Changing a nanobody's loops against ribosomal protein uS17c

The starting design is a 126-residue nanobody with no well-defined seat on its target, the small ribosomal subunit protein uS17c from Zoopagomycota (possibly just one domain of it). Nothing here is measured: every structure and every effect on binding is a model's prediction.

Target sequence: MRQNFIGMVVGTAMRKTVKVRVPRHIPHPVVKKIITLHKNYLVHDEKSKCELGDVVRIEACRPLSKRKSFTVAEIIKPARKWVDPETGEVHK

Starting nanobody: QVQLQESGGGLVQAGGSLRLSCAASERISSLALMGWFRQGPGKEREFAAAINWRGGSTYYADSVKGRFTISRDNDKNTVYLQMNSLKPDDTAVYYCAADRLNLEGLLHEPNIYDYWGQGTQVTVSS

Co-folded model of the target and the binder:
Amino acid sequence: MRQNFIGMVVGTAMRKTVKVRVPRHIPHPVVKKIITLHKNYLVHDEKSKCELGDVVRIEACRPLSKRKSFTVAEIIKPARKWVDPETGEVHK
Amino acid sequence: QVQLQESGGGLVQAGGSLRLSCAASERISSLALMGWFRQGPGKEREFAAAINWRGGSTYYADSVKGRFTISRDNDKNTVYLQMNSLKPDDTAVYYCAADRLNLEGLLHEPNIYDYWGQGTQVTVSS
């Protein structure tokens, strides 16, 4: 089974590549508690469908470049547009 | 489809306390995360507190830790935010939020929450 993670898209500036912030739950070796760290992955988005704020599932794939060994498997939650009720401005 | 309704907001002097309530219109046991966000004047919506519904684990923003307590009442389908030692900086519209997925590592992000209340105003005067 391929390794996969759930994270949020935090960068879309590159062609067919998104930056995904993934929470990682790691046992702390001294305190004996699970701590949460975050790691950013460069993830292939062949159809450039992802937007900032999308919650996505990413899967390991064959390396597509030196730093890109994950691809977007699924958009779980598309980013929401938020309308300011006082100004009418759309936010994400 | 879940509807959330906040109550308990109001005007309070610094150092005072308020308890906010968030009632859900349907069975809350189908939700994995519930929490509170707040938006002060001219600011972006920011995380305040959340509870993992099934495990009961609670999470707080650093700015409210030690002063705010989130809790739940399964029988009433209600989540509470007890706010003590209130400061003028706590003035904001407080929103209840909920989601069916336990995306606990992302719980600070407003974008993960599918369901939102309309907000309740909390004003803390000097």

Residues are numbered sequentially along each chain, not by an antibody scheme. Every swap is in the nanobody, within its CDR3 loop unless stated otherwise. Each variant is built from, and compared with, the best design so far, called the parent sequence.

Predicted affinity for the N111H variant goes down. A small amide becomes a bulkier imidazole ring, but neither version docks reliably, so no contact explains the decline.

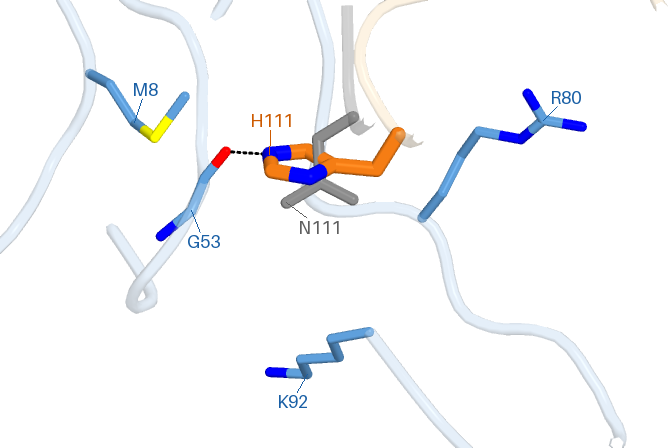
N111H near target M8, G53, R80 and K92, with the old side chain gray, the new one orange and target residues blue, as throughout the close-ups. These views use one predicted model apiece and draw its polar contacts as dashes; the text follows the consensus of the predictions, so the two can differ.

The computed binding call for L106N + D114N is a loss. One swap removes a hydrophobic side chain and the other a negative charge. The nanobody's placement stays uncertain, and neither swap can be singled out.

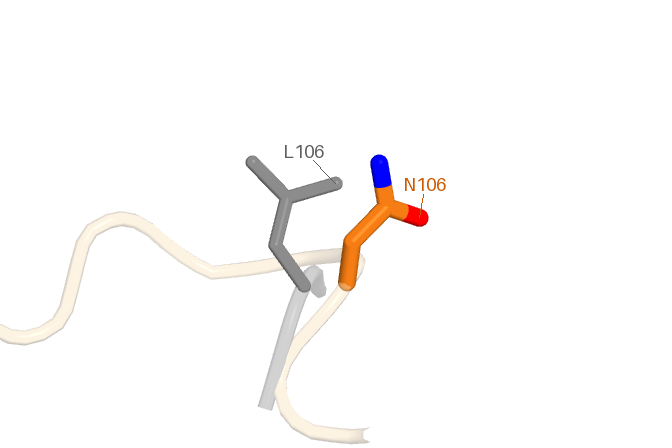
L106N, with the old binder laid onto the new pose and no target residue close enough to draw.

The G105L + L106Y variant is predicted to bind worse and is dropped. Leucine replaces a flexible glycine, and its neighbour becomes a hydroxyl-bearing aromatic ring. The added bulk produces no dependable interface.

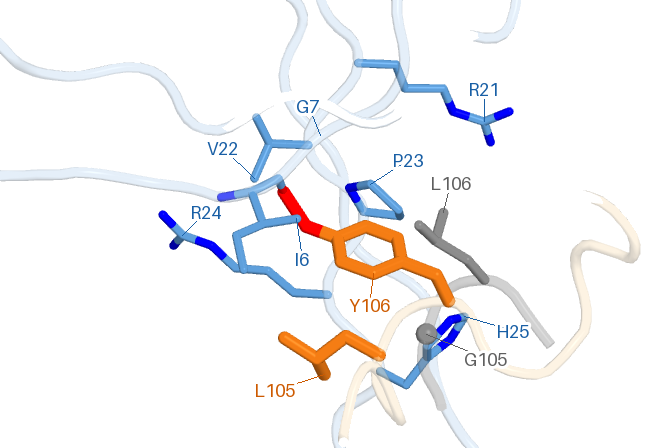
G105L + L106Y with target I6, G7 and R21 through H25.

Modelled affinity for G105Y + Y113W falls. Both swaps introduce large rings, which can bury considerable surface against a matching partner, but the complex remains poorly defined.

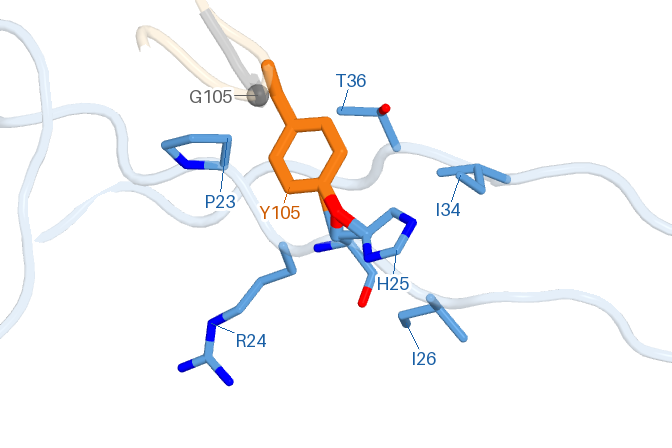
G105Y with target P23 through I26, I34 and T36.

For Y113W alone, the predicted result is a loss. Enlarging this ring is thus unfavorable even without G105Y, although there are no trustworthy contacts to show why. The starting design remains the parent sequence.

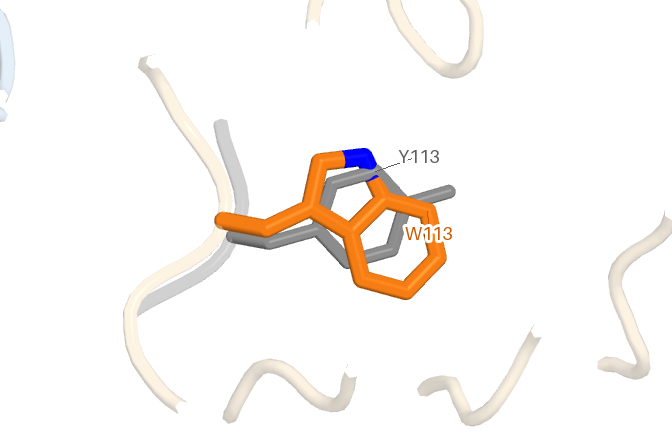
Y113W, with no target residue close enough to draw.

The G105D + L106F variant is predicted to bind far better and becomes the parent sequence. The nanobody now has a definite placement. Its F106 lies against target I6, G7, M8, P23 and V55, a largely nonpolar patch where glycine's lack of a side chain plausibly leaves room for a flat ring. Beside it, D105 rests on target P23 and hydrogen bonds to target H25. The swaps arrive together, so the gain belongs to the pair.

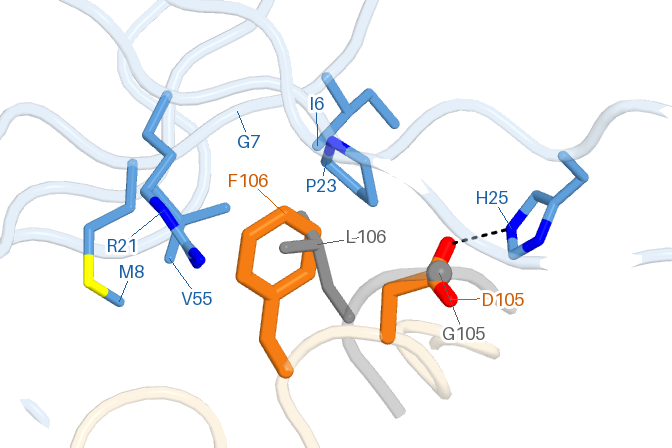
G105D + L106F with target I6, G7, M8, R21, P23, H25 and V55.

Predicted affinity for E109D drops sharply. Both acids touch target M8, so the contacts alone do not explain it. Aspartate is one methylene shorter, and may offer the methionine less nonpolar surface while holding its charge closer to the loop.

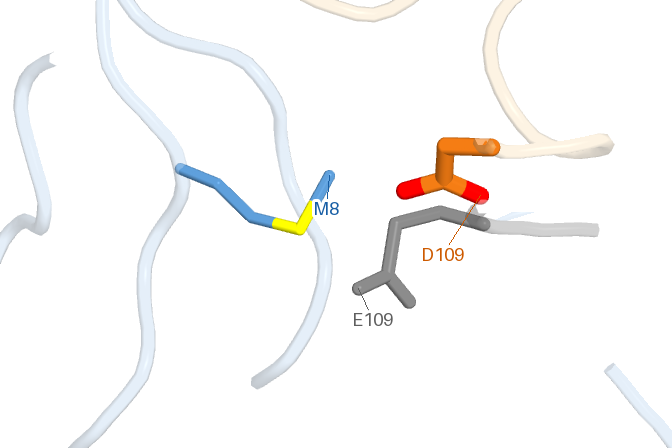
E109D beside target M8.

The computed call for I112V is a gain, and it enters the parent sequence. The nanobody's I112 both leans on target K77 and makes a backbone hydrogen bond to it; V112 keeps only the bond. Giving up that packing apparently does no harm, perhaps because the smaller side chain eases crowding around the lysine.

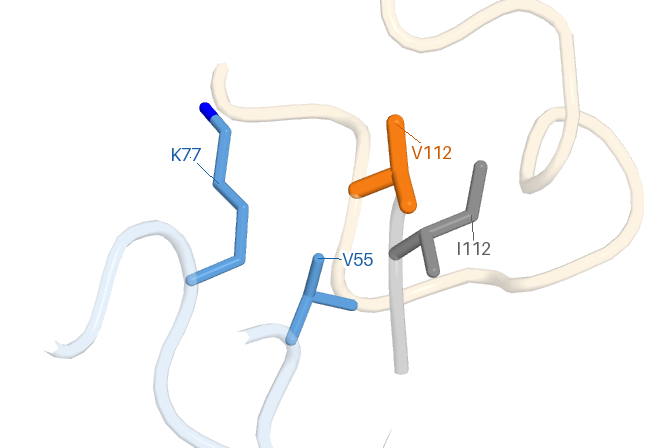
I112V with target V55 and K77.

The D105E + N111A variant is discarded, with much weaker predicted binding. In the parent sequence, D105 engages target P23 and H25, while N111 hydrogen bonds to the backbone of target G53 and K77 and touches A79. Glutamate lengthens the first side chain, alanine removes the second's amide, and the defined placement disappears. Either change could be responsible.

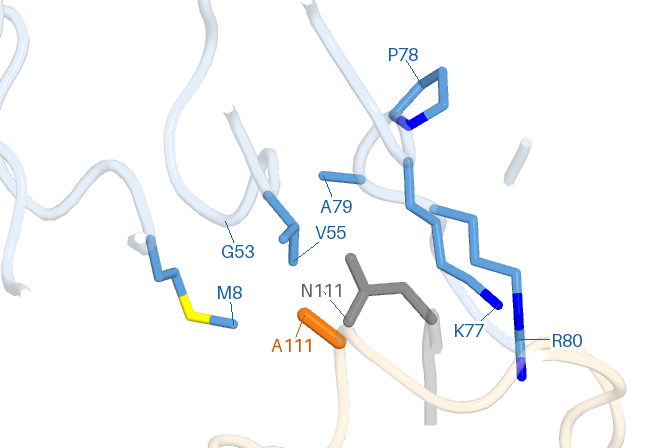
N111A with target M8, G53, V55 and K77 through R80.

Modelled affinity for E109M falls steeply. Methionine might seem a natural partner for target M8, and it does keep the contact glutamate made, but the nanobody shifts on the target. That rearrangement may be the cost; hydrophobicity here is evidently not enough.

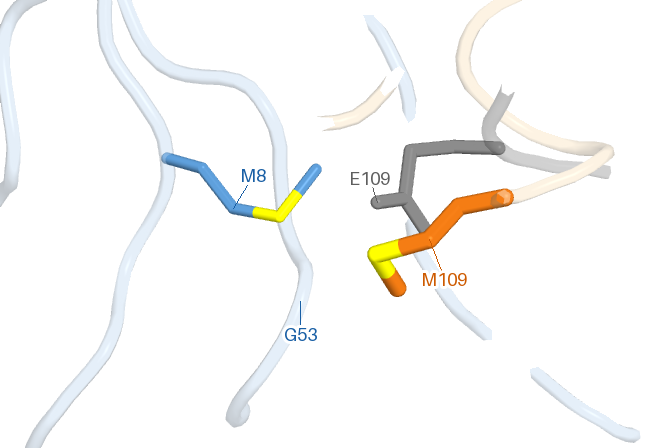
E109M with target M8 and G53.

The predicted call for D105N + D114S is a large loss. N105 retains aspartate's contacts with target P23 and H25, including the hydrogen bond. S114 trades a salt bridge with target K77 for a hydrogen bond, and the nanobody's N111 gains a bond to the backbone of target R80. With so much contact preserved, the loss of negative charge at one or both positions is a likely cause.

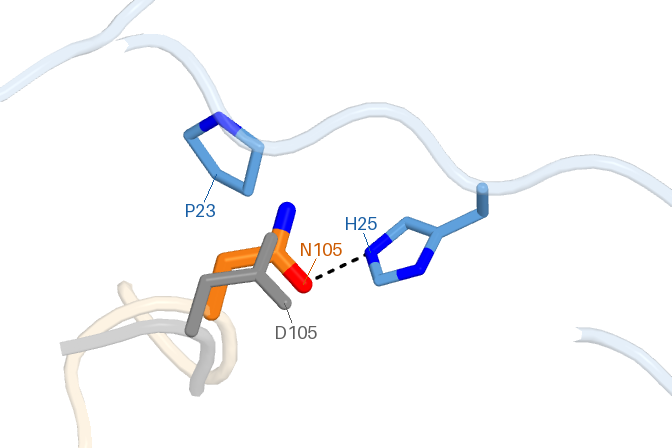
D105N with target P23 and H25.

The W53L + E109L variant is kept as the new parent sequence, with better predicted binding. Nanobody position 53, in CDR2, makes no lasting target contact with either side chain. L109 meets target M8 as glutamate did, and the nanobody's N111 now also reaches target P78. Compact, branched leucine may fit here better than flexible methionine or an acid, but no variant separates its effect from that of W53L.

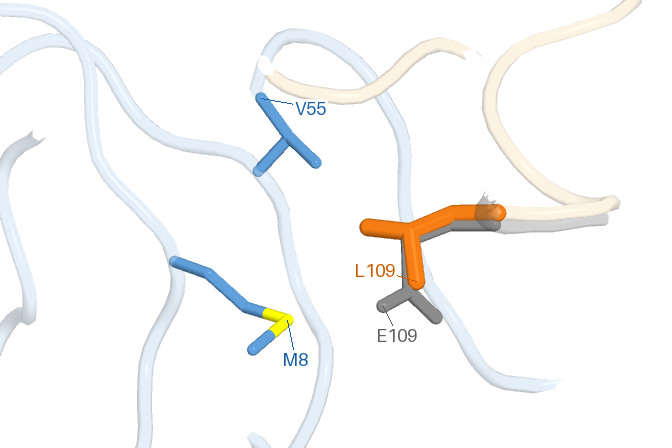
E109L with target M8 and V55.

Predicted affinity for L103F + D105K goes far down. Before the swaps, L103 sits against target I6 and K77, and D105 bonds to target H25; afterwards the nanobody has no reliable placement. The ring may be too bulky, or the reversed charge may clash with this lysine- and arginine-rich target.

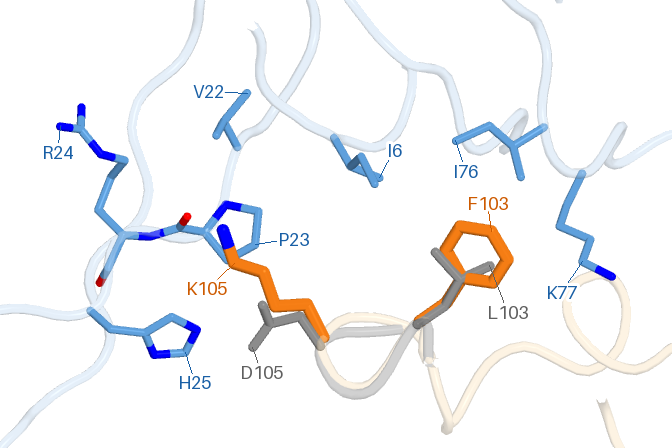
L103F + D105K, laid onto the earlier design's pose, with target I6, V22 through H25, I76 and K77.

The modelled call for L101F + D114E is a loss. L101 only grazes target I76 and K77, whereas F101 makes fuller contact with K77. However, E114 merely brushes that lysine, to which D114 formed a salt bridge. The pair suggests that extra packing does not repay a lost ion pair, and that an acid's length matters along with its charge.

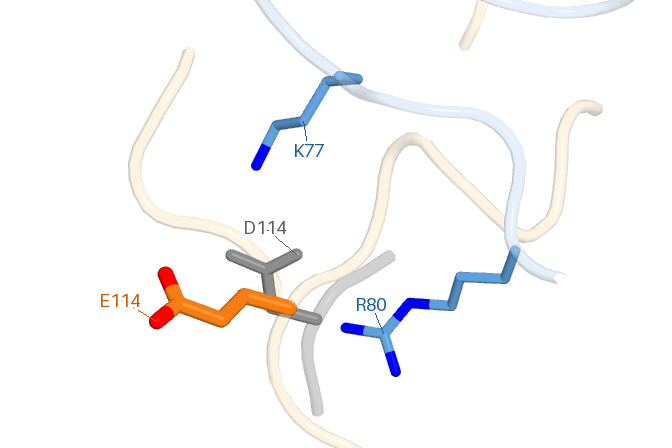
D114E with target K77 and R80.

The N111F variant is set aside, as it is predicted to bind far worse. Asparagine bonds to the backbone of target G53 and K77 while nestling against P78 and A79. Phenylalanine cannot make those bonds and needs more room, and the docking becomes uncertain. This lone swap points to N111 as an anchor.

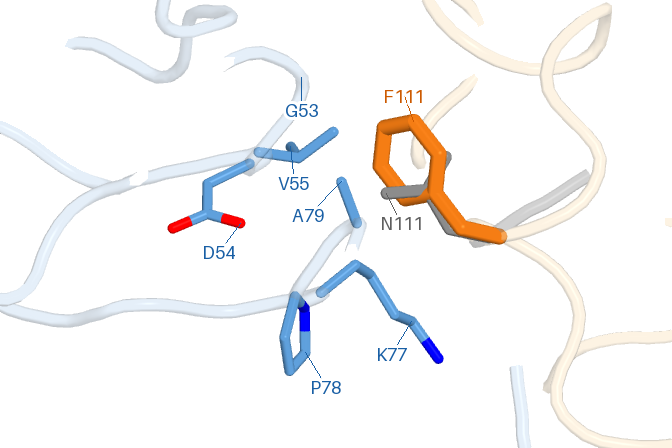
N111F, laid onto the earlier design's pose, with target G53 through V55 and K77 through A79.

Computed affinity for D105G + V112I drops sharply. Both swaps restore starting residues. G105 loses the hydrogen bond to target H25 and scarcely reaches it or P23, while I112 keeps the backbone bond to target K77. Elsewhere, L103 leaves target I6, and N111 loses its bond to target K77 and its contact with P78. Since isoleucine was already less favorable than valine, D105G cannot take all the blame, but F106 does not hold the full interface together unaided.

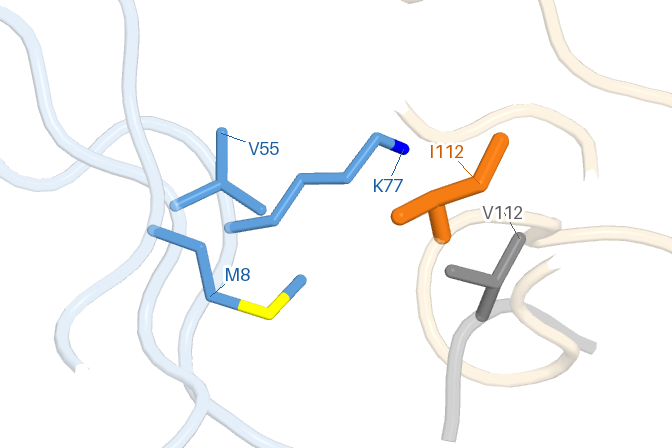
V112I with target M8, V55 and K77.

The predicted call for D99P + L101Y is a heavy loss. Proline removes D99's salt bridge with target K77 and constrains the backbone at the base of CDR3, while tyrosine enlarges a residue that only skimmed target I76 and K77. No stable placement remains. The lost bridge is a plausible cause, though it is not isolated.

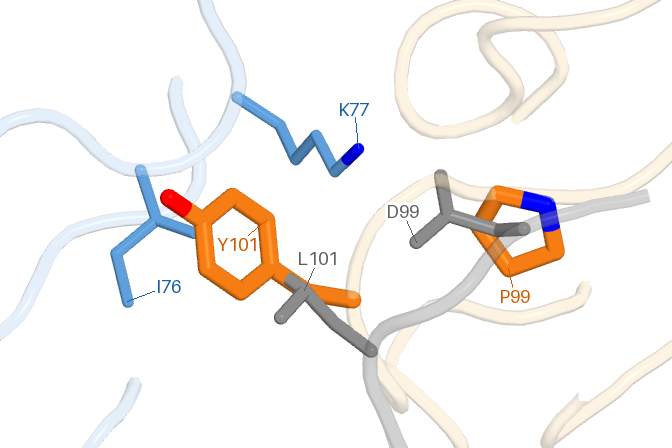
D99P + L101Y, laid onto the earlier design's pose, with target I76 and K77.

The L103V variant is predicted to bind worse and is dropped. Leucine spans target I6 and K77, whereas the shorter valine only just reaches I6. This position appears to need leucine's reach as well as its hydrophobicity.

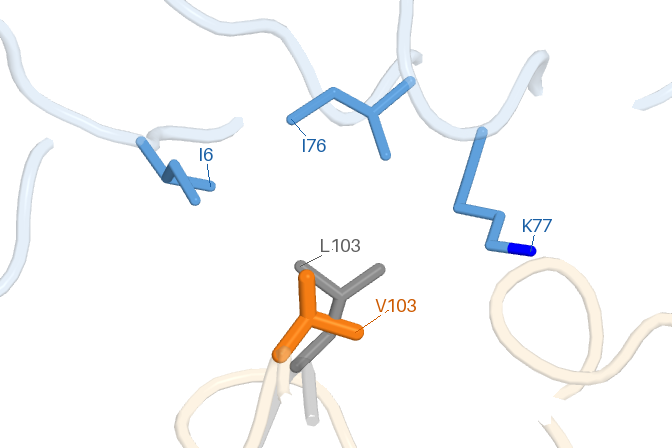
L103V with target I6, I76 and K77.

Modelled affinity for N111D falls steeply. Aspartate has nearly asparagine's shape, but its carboxylate cannot donate hydrogen bonds. It loses the bonds to the backbone of target G53 and K77 and the contact with P78, stays against A79, and turns to R80, bonding to its backbone. The likely lesson is that this site presents backbone carbonyls needing a donor.

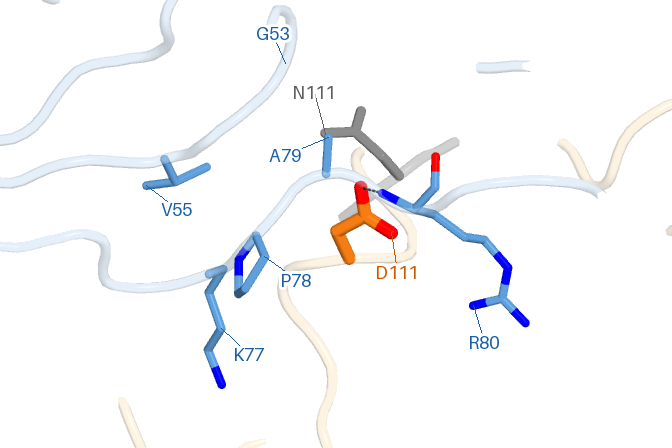
N111D with target G53, V55 and K77 through R80.

The best design overall is the one reached with W53L + E109L. It carries W53L + G105D + L106F + E109L + I112V relative to the start, is predicted to bind far better, and has a confidently modelled interface formed by CDR3.

Final nanobody: QVQLQESGGGLVQAGGSLRLSCAASERISSLALMGWFRQGPGKEREFAAAINLRGGSTYYADSVKGRFTISRDNDKNTVYLQMNSLKPDDTAVYYCAADRLNLEDFLHLPNVYDYWGQGTQVTVSS

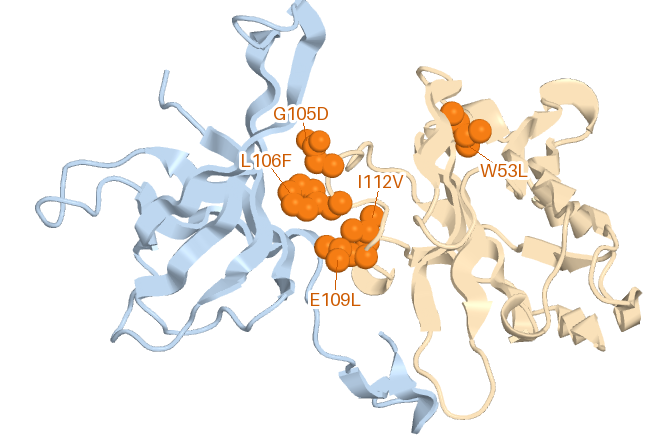
The whole final complex, target pale blue and nanobody pale orange, with side chains that differ from the start as orange spheres.

The predictions favor a binder that covers the target's nonpolar strand surface and secures its edges with well-placed polar groups. Phenylalanine at nanobody position 106 covers target I6, G7, M8, P23 and V55, supported by leucine at 103 against I6 and K77 and leucine at 109 against M8. Aspartate at 105 reaches target H25, and asparagine at 111 bonds to the backbone of target G53 and K77. Target K77 is a hub, forming salt bridges with the nanobody's D99 and D114 and a backbone hydrogen bond with position 112, where valine is preferred to isoleucine.

The predictions disfavor replacing the amide at 111 with a ring or an acid, shortening 103, and putting aspartate or methionine at 109. They also argue against removing or lengthening the aspartates at 105 and 114, or replacing the one at 99, although that evidence comes from paired swaps. On this surface, even a chemically similar residue can lower predicted affinity if its length or hydrogen-bonding role differs.